Designing a minibinder against ribosomal protein bS6

A methionine lies exposed on the beta sheet of bS6, a protein of the small ribosomal subunit. Together with nearby leucine and valine side chains, it forms a nonpolar patch bordered by tyrosines and charged residues. This was the target site for a 73-residue minibinder. All structures here were modeled, so every binding effect is a prediction rather than a measurement.

Target sequence: MTHYELLFVIKPTHTQEEIDAHIANVKASIEKDGGVIAATQNMGMRKLAYEVEKHNRGYYTAYYFTAKPATIIEVERLIRINESILKFMTVKYAKKKEIIAWETAVKRLNNPHSAKEEAVAPKVEVAPEATADSEA

Starting binder: GKERYFRALLRFLEIKRDDMSPEEYEATKEQILAVMKHMSVKQFKRAVRNGNGSVRPVRMFLFDYGDLFEKLQ

Modelled complex:
């Protein structure tokens, strides 16, 4: 089982019911061969960088999931033939640091109240240049 | 060349800065600078095409803006 993120963009001309149905169909394609959805990021309607098929907006959704590599190949094939999906991308998390980042993203999506305000780690210098040990 | 490609990408990021959150911008900028040091353009394009999670900030930026960036090249 490999860790994936799949981001896809649905045409804005659909009703919300139609958008939800397309989102569910993508989920079903992942789960059909044993993929497991760990988190869903519903990003909503966003402006595109430029017009795609005369649309300047699209409905963005991301799934974080684990699956076999063969599963993602089939999921991507089904997305490519779906006329309601303007574009998509897949991110594969294989290295240990990548999987930790994937797990962090899943935790955040499933518990949005996990505030980043727990940076009370010991600090030797409290001057402005030492405000964050992670310096994000 | 390599310097020209990544410098063009950085310049394009600055143009799109106001369309991004500060966090997205900084993560993307830091990653482009790191990639410039460590990768050829071929290696970078392969990492993006292969979808490696280690290049996610830049891959996300190119997902939104990559087609426009390539047209302006």
């Amino acid at each position: 089982m490999t860790h994936y993120e799949l981001l896809f963009v649905i045409k804005p001309t659909h009703t919300q019911e139609e958008i939800d149905a397309h989102i569910a169909n993508v989920k079903a394609s992942i789960e059909k061969d044993g993929g497991v959805i760990a988190a869903t990021q519903n990003m909503g309607m966003r402006k595109l960088a430029y017009e795609v098929e005369k649309h300047n907006r699209g409905y963005y959704t991301a799934y974080y999931f684990t699956a076999k590599p063969a599963t993602i190949i089939e999921v991507e094939r089904l997305i490519r033939i779906n006329e309601s999906i303007l574009k998509f991308m897949t991110v594969k998390y294989a290295k240990k640091k990548e999987i930790i980042a994937w797990e962090t993203a899943v935790k955040r999506l499933n518990n949005p109240h996990s505030a980043k305000e727990e940076a009370v780690a010991p600090k030797v210098e409290v001057a402005p240049e030492a405000t964050a040990d992670s310096e994000a | 060349g390599k310097e020209r490609y990544f410098r063009a990408l950085l310049r394009f990021l600055e143009i799109k800065r106001d369309d991004m959150s500060p966090e997205e911008y900084e993560a993307t900028k830091e990653q482009i600078l790191a990639v410039m040091k460590h990768m050829s353009v071929k290696q970078f394009k392969r990492a993006v095409r292969n979808g490696n999670g280690s290049v996610r900030p830049v891959r996300m930026f190119l997902f939104d803006y990559g087609d426009l960036f390539e047209k302006l090249q």

The binder's fourth helix lay across the patch. Its F63 sat among target L7, V9, Y60, K87, F88 and that methionine, M89, while its D67 and L68 met target Y50. In the preceding loop, binder G51 formed a backbone hydrogen bond with target K92. Each round mutated the working design, the best one so far, and was compared with it.

Round 1 tried R59E+F63S+K71H, and computed binding went down. No reliable pose emerged. Serine would remove the ring nestled against target L7, V9 and M89, and glutamate would reverse the charge beside target M89 and V91. Either seemed a likelier cause than replacing binder K71, which only grazed target Y50.

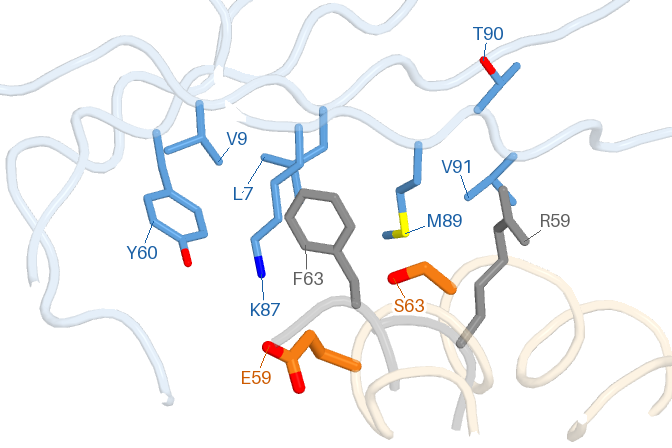
F63S and R59E laid onto the earlier pose near target L7, V9, M89 and V91, with old side chains gray, new ones orange and target residues blue. These views use one predicted model apiece and draw its polar contacts as dashes; the text goes by what most predictions agree on, which may be fewer bonds.

In round 2, G53A+M60Y+D67P gave a far better predicted binder and became the working design. Binder M60 had touched only target L7, whereas the tyrosine lay against E5, L7 and M89 and hydrogen-bonded to E5. A ring with a polar tip plausibly suited this border between nonpolar and charged surface. Binder A53 settled against target Y93 and E98, which glycine had hardly reached, and paired its backbone with target K92. Binder P67 kept contact with target Y50 but lost the aspartate's hydrogen bond. The pose shifted, and binder R56 gained a hydrogen bond to target Y93. No single mutation could be given the credit.

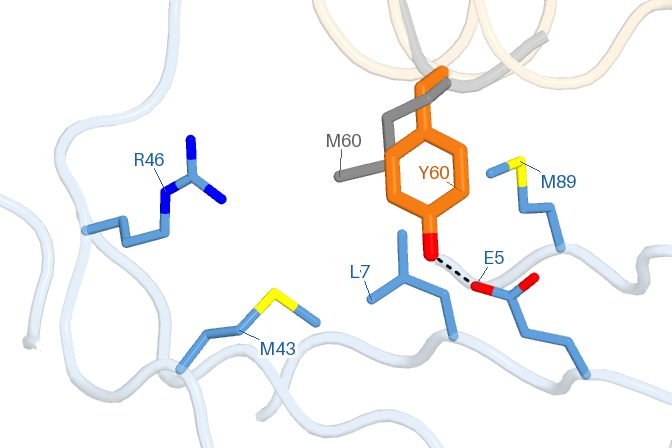
M60Y with target E5, L7 and M89.

With A53R+F63Y in round 3, predicted binding was greatly reduced. The variant could not be placed with confidence, so crowding was only an inference. Arginine needed much more room than alanine beside target Y93 and E98, and tyrosine brought a hydroxyl into the largely nonpolar pocket around target L7 and V9.

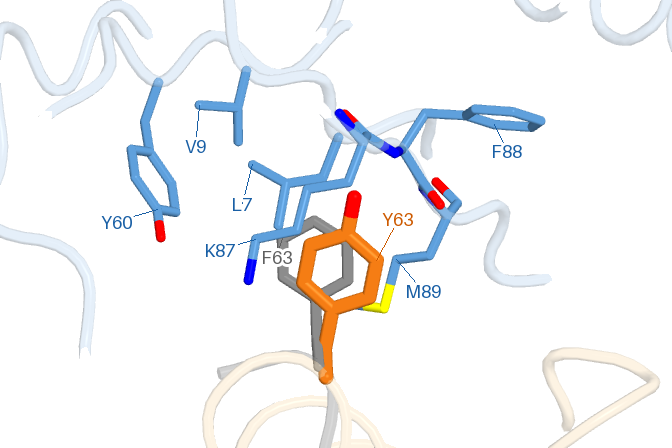
F63Y laid onto the earlier pose among target L7, V9, Y60 and M89.

Round 4, N52Q+Y60N+Y65M, was computed to be strongly unfavorable, again without a dependable pose. Asparagine was probably too short and polar to replace the ring spanning target E5, L7 and M89. The other mutations altered binder Y65, which had rested on target A49, and binder N52, which had scarcely met the target.

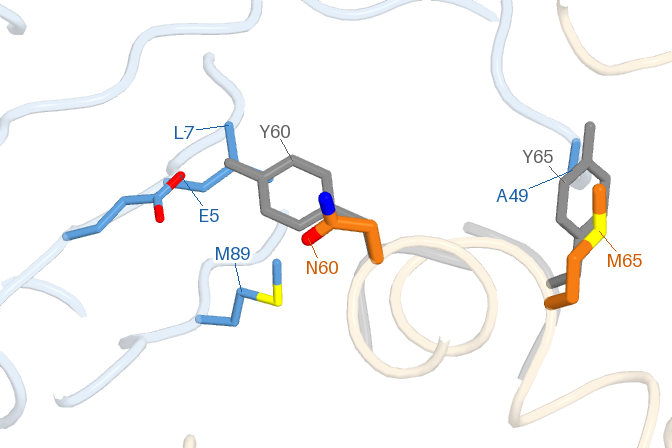
Y60N and Y65M laid onto the earlier pose near target E5, L7, A49 and M89.

Round 5 introduced R59L+P67Y, and computed binding went up. Binder R59 had leaned on target M89 and hydrogen-bonded to the T90 backbone. Leucine gave up that bond but covered both M89 and V91, a reasonable match of nonpolar surfaces. Binder Y67 met target Y50 as proline had, perhaps with a broader face. Both mutations were carried forward, their separate contributions unknown.

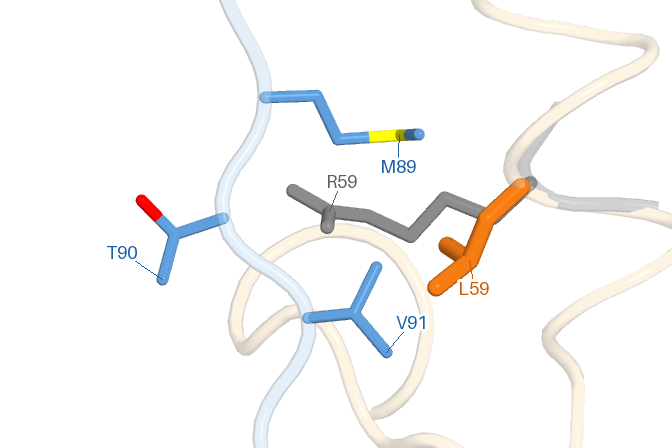
R59L with target M89, T90 and V91.

A53Q+Y67F, in round 6, made a poorer predicted binder. Glutamine kept alanine's contacts and added target V91, and phenylalanine still lay against target Y50. However, neighboring binder S54 lost its backbone hydrogen bond to target E98, suggesting that the larger residue disturbed the loop.

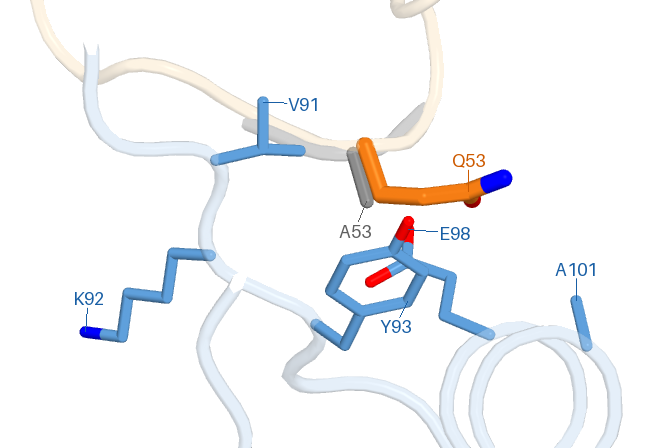
A53Q with target V91, K92, Y93 and E98.

Round 7 tested Y60M+L68G, and predicted binding was reduced. Methionine reached target L7 and M89 but lost the hydrogen bond to E5, while glycine gave up leucine's hold on target A49 and Y50. As the pose moved, binder F63 gained a backbone hydrogen bond to target Y50 but left target Y60, and binder R56 lost its bond to target Y64. Either mutation could have been responsible.

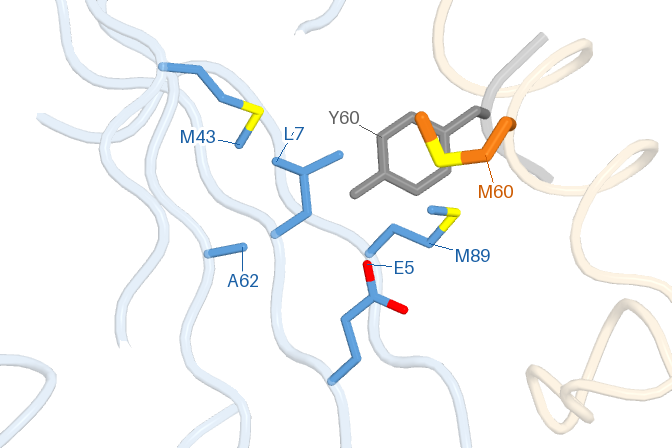
Y60M with target E5, L7 and M89.

After R56L+Y67V in round 8, predicted binding was essentially unchanged, and the working design stayed as it was. Binder R56 had formed a salt bridge with target E5 and hydrogen bonds with target Y64 and Y93. In a shifted pose, leucine instead rested on target V91 and Y93, while binder V67 still met target Y50. Nonpolar contact may have offset the lost polar bonds, which must compete with water.

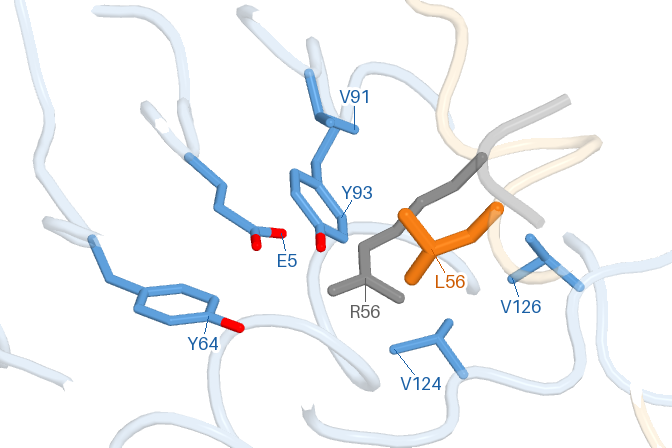
R56L with target E5, Y64, V91 and Y93.

Round 9, E23D+E24A+R56M, left computed binding about level and was not kept. Methionine traded arginine's polar bonds for contact with target V91, A121 and P122. The pose shifted, and binder E30, Q31 and H38 engaged the target's C-terminal tail. Binder D23 sat near the like charge of target E118, and binder A24 made little contact. Gains and losses may have canceled, although contacts with a probably flexible tail deserved caution.

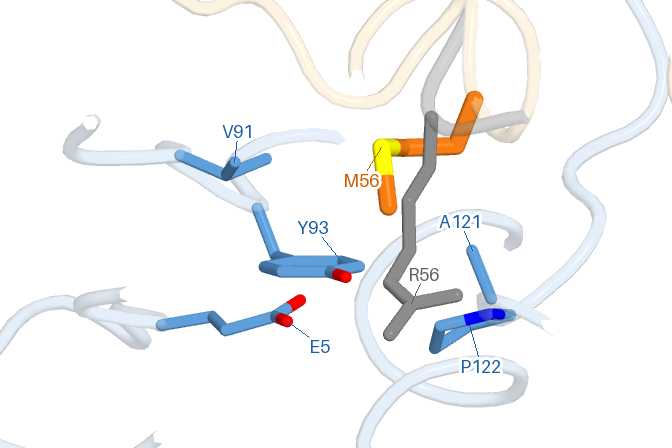
R56M, with the old binder laid onto the new pose, near target E5, V91, A121 and P122.

In round 10, E24D+V55I was computed to be favorable, and both mutations joined the working design. Binder E24 had only brushed target R46, and neither D24 nor either residue at binder position 55 made lasting target contact. The contacts did not explain this gain.

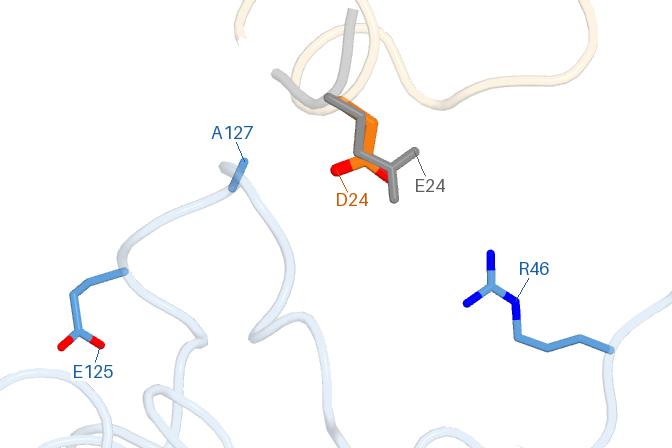
E24D with target R46, E125 and A127.

Round 11 combined S54A+Y60M+L68G, and computed binding fell sharply. The losses of round 7 at target E5, A49 and Y50 recurred, with a similar rearrangement of contacts. In addition, binder position 54 lost its backbone hydrogen bond to target E98, and binder R56 lost its bond to target Y93. S54A may have deepened the drop, but the working design had also changed since round 7.

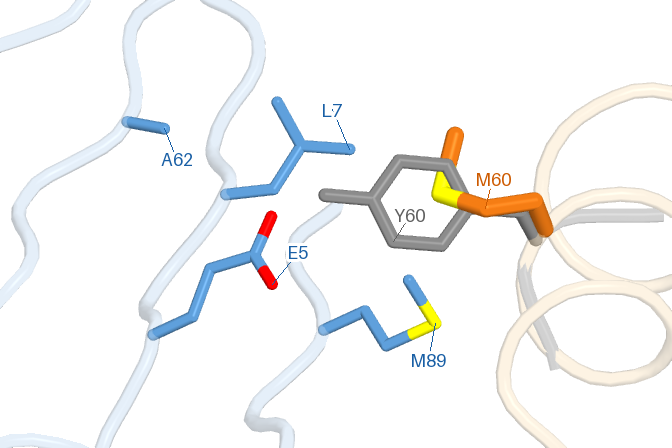
Y60M with target E5, L7, A62 and M89.

A53H+F63L made round 12's variant a much poorer predicted binder. Histidine preserved the loop contacts and added target V91. Leucine stayed against target L7, K87, F88 and M89 but no longer reached target V9 or Y60, and the pose shifted. An underfilled pocket was a plausible cause, though histidine's bulk could also have mattered.

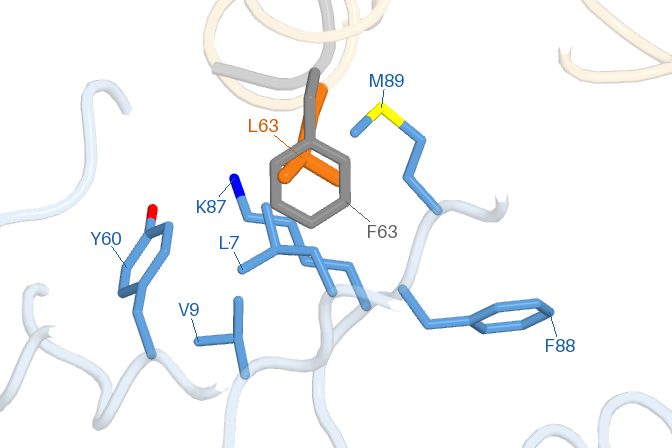
F63L with target L7, V9, Y60, K87, F88 and M89.

Round 13 paired F63L+D64M, and predicted binding was greatly reduced. This time leucine lost target V9, Y60 and F88. Methionine touched target Y60 without the aspartate's hydrogen bond, and binder L68 slipped off target A49 as the pose moved. Together with round 12, this suggested that the pocket favored phenylalanine's full ring, although F63L was never tested alone.

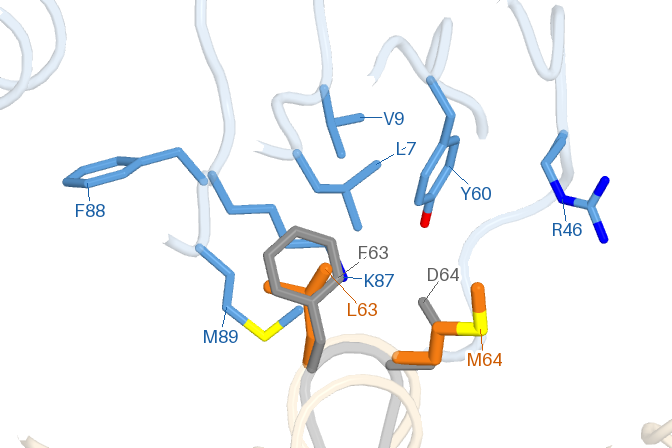
F63L and D64M with target V9, R46, Y60 and F88.

For L59M+L68G in round 14, computed binding went far down. Methionine touched target M89 and V91 just as leucine had, so the visible loss was binder L68's contact with target A49 and Y50. Glycine also tends to destabilize helices, and the flexible methionine may have added a cost of its own.

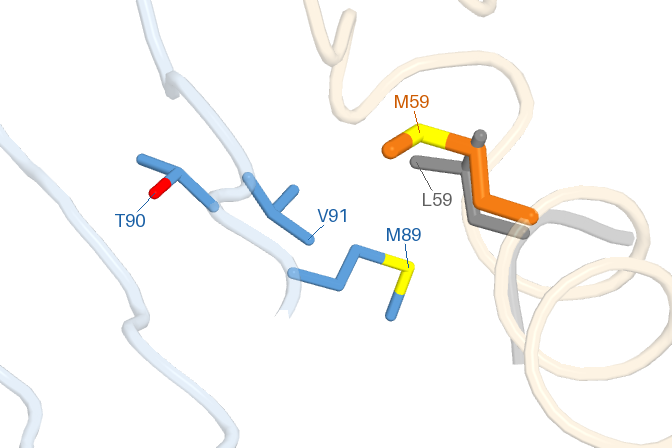
L59M with target M89, T90 and V91.

Round 15, G51K+L68F, yielded a poorer predicted binder. Lysine retained the backbone bond to target K92 and added contact with target M89 and T90, while phenylalanine kept leucine's partners, target A49 and Y50. These contacts offered no clear explanation. Possibly the loop preferred a backbone shape that glycine adopts most easily.

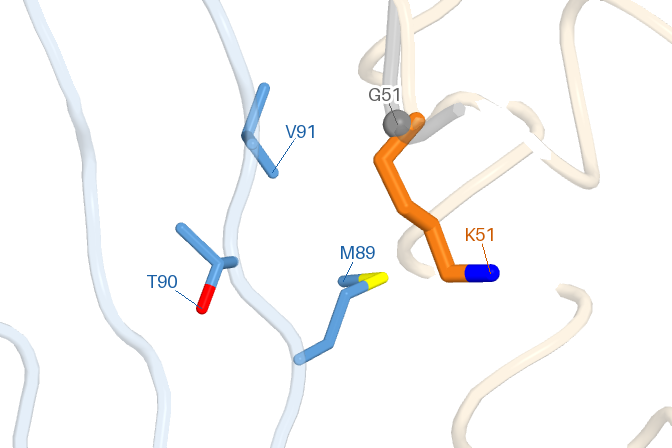
G51K with target M89, T90 and V91.

In round 16, G51R+Y60F was computed to be unfavorable. Arginine made the same contacts as lysine had. Phenylalanine still lay against target E5, L7 and M89 but lacked the hydroxyl that had bonded to E5. Losing that bond, losing the loop glycine, or both could have caused the decline.

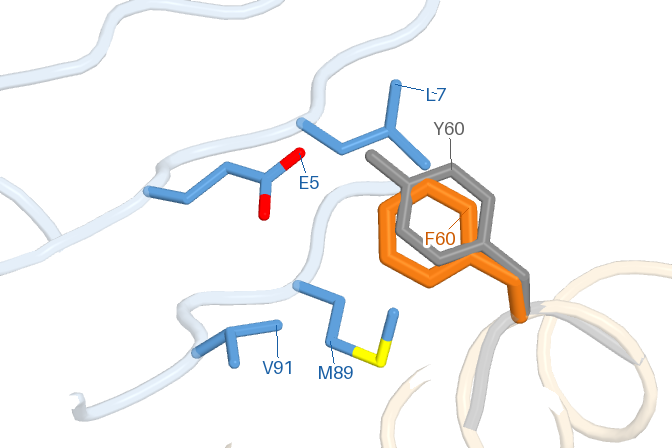
Y60F, with the old binder laid onto the new pose, near target E5, L7 and M89.

Round 17 brought N50Q+L59Y+Y65A, and predicted binding dropped steeply. No trustworthy pose was available to show why. Tyrosine may have been too large for leucine's place on target M89 and V91, and alanine removed the ring that had met target A49. Binder N50 had only skimmed target K92.

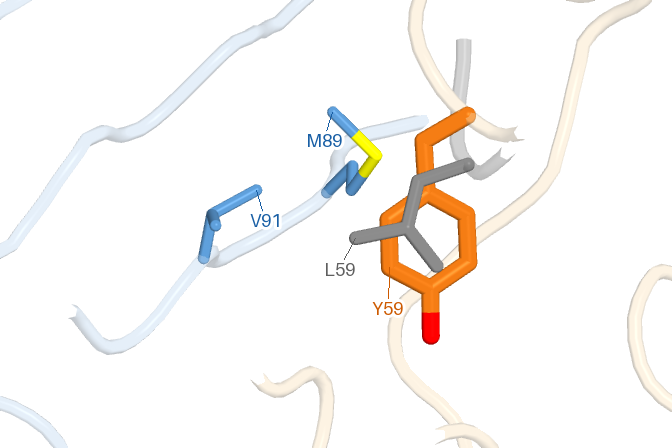
L59Y at the site of target M89 and V91.

With A53N+D64W+Y67F, round 18 produced a far poorer predicted binder, whose placement was also uncertain. Asparagine may have crowded the loop beside target Y93 and E98, and tryptophan put a bulky ring where aspartate had hydrogen-bonded to target Y60. The effect of removing a hydroxyl near target Y50 could not be separated from these.

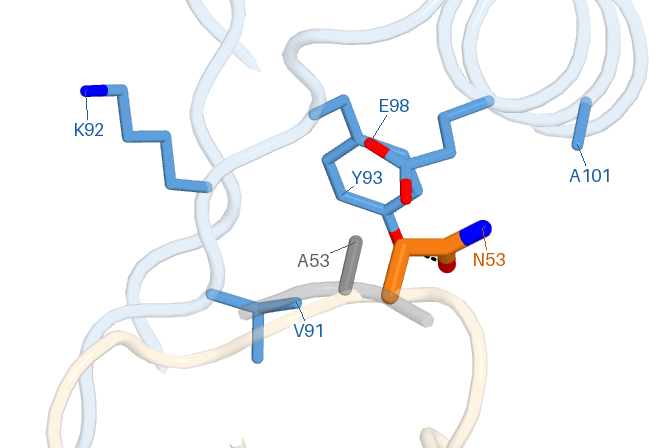
A53N at the site of target K92, Y93 and E98.

Round 19 tried S54H+R56H+L59F, which was computed to be highly unfavorable. Binder H54 hydrogen-bonded to target E98 and E129 in place of serine's backbone bond to E98. Binder H56 bonded to target E5 and touched V91, but lacked arginine's salt bridge and its bonds to target Y64 and Y93. Binder F59 stayed on target M89 and V91. Since replacing R56 had been tolerated before, fitting several rings into this short stretch seemed a likelier problem than the lost salt bridge alone.

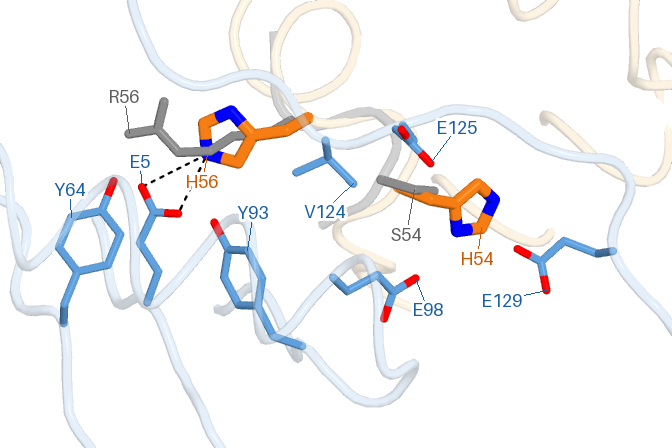
R56H and S54H, with the old binder laid onto the new pose, near target E5, Y64, Y93, E98 and E129.

The best design overall was the working design from round 10, a far better predicted binder than the start, with a confidently modeled interface. It carried E24D+G53A+V55I+R59L+M60Y+D67Y.

Final binder: GKERYFRALLRFLEIKRDDMSPEDYEATKEQILAVMKHMSVKQFKRAVRNGNASIRPVLYFLFDYGYLFEKLQ

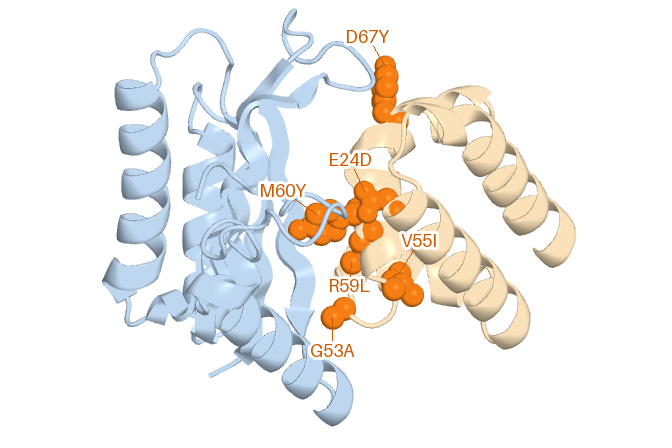
The final complex, with the target pale blue, the binder pale orange and side chains that differ from the start as orange spheres.

Against this target, the predictions favored a helix that covered the nonpolar sheet with closely fitting side chains. That meant phenylalanine at binder position 63 for the pocket around target L7, V9 and M89, leucine at 59 over target M89 and V91, and tyrosine at 60 to link the patch to target E5. Farther along, binder D64 hydrogen-bonded to target Y60, while binder Y65, Y67 and L68 covered target A49 and Y50. Binder positions 56 and 67 appeared more tolerant: leucine or methionine could stand in for R56, and valine for Y67, in the combinations tried.

In the binder's loop, the predictions favored small residues, G51, A53 and S54, whose backbones bonded to target K92 and E98. They argued against enlarging these residues, replacing binder F63 or Y60, putting a ring at position 59, or cutting L68 down to glycine. Because mutations always came in groups, each preference was an inference from the pattern across rounds.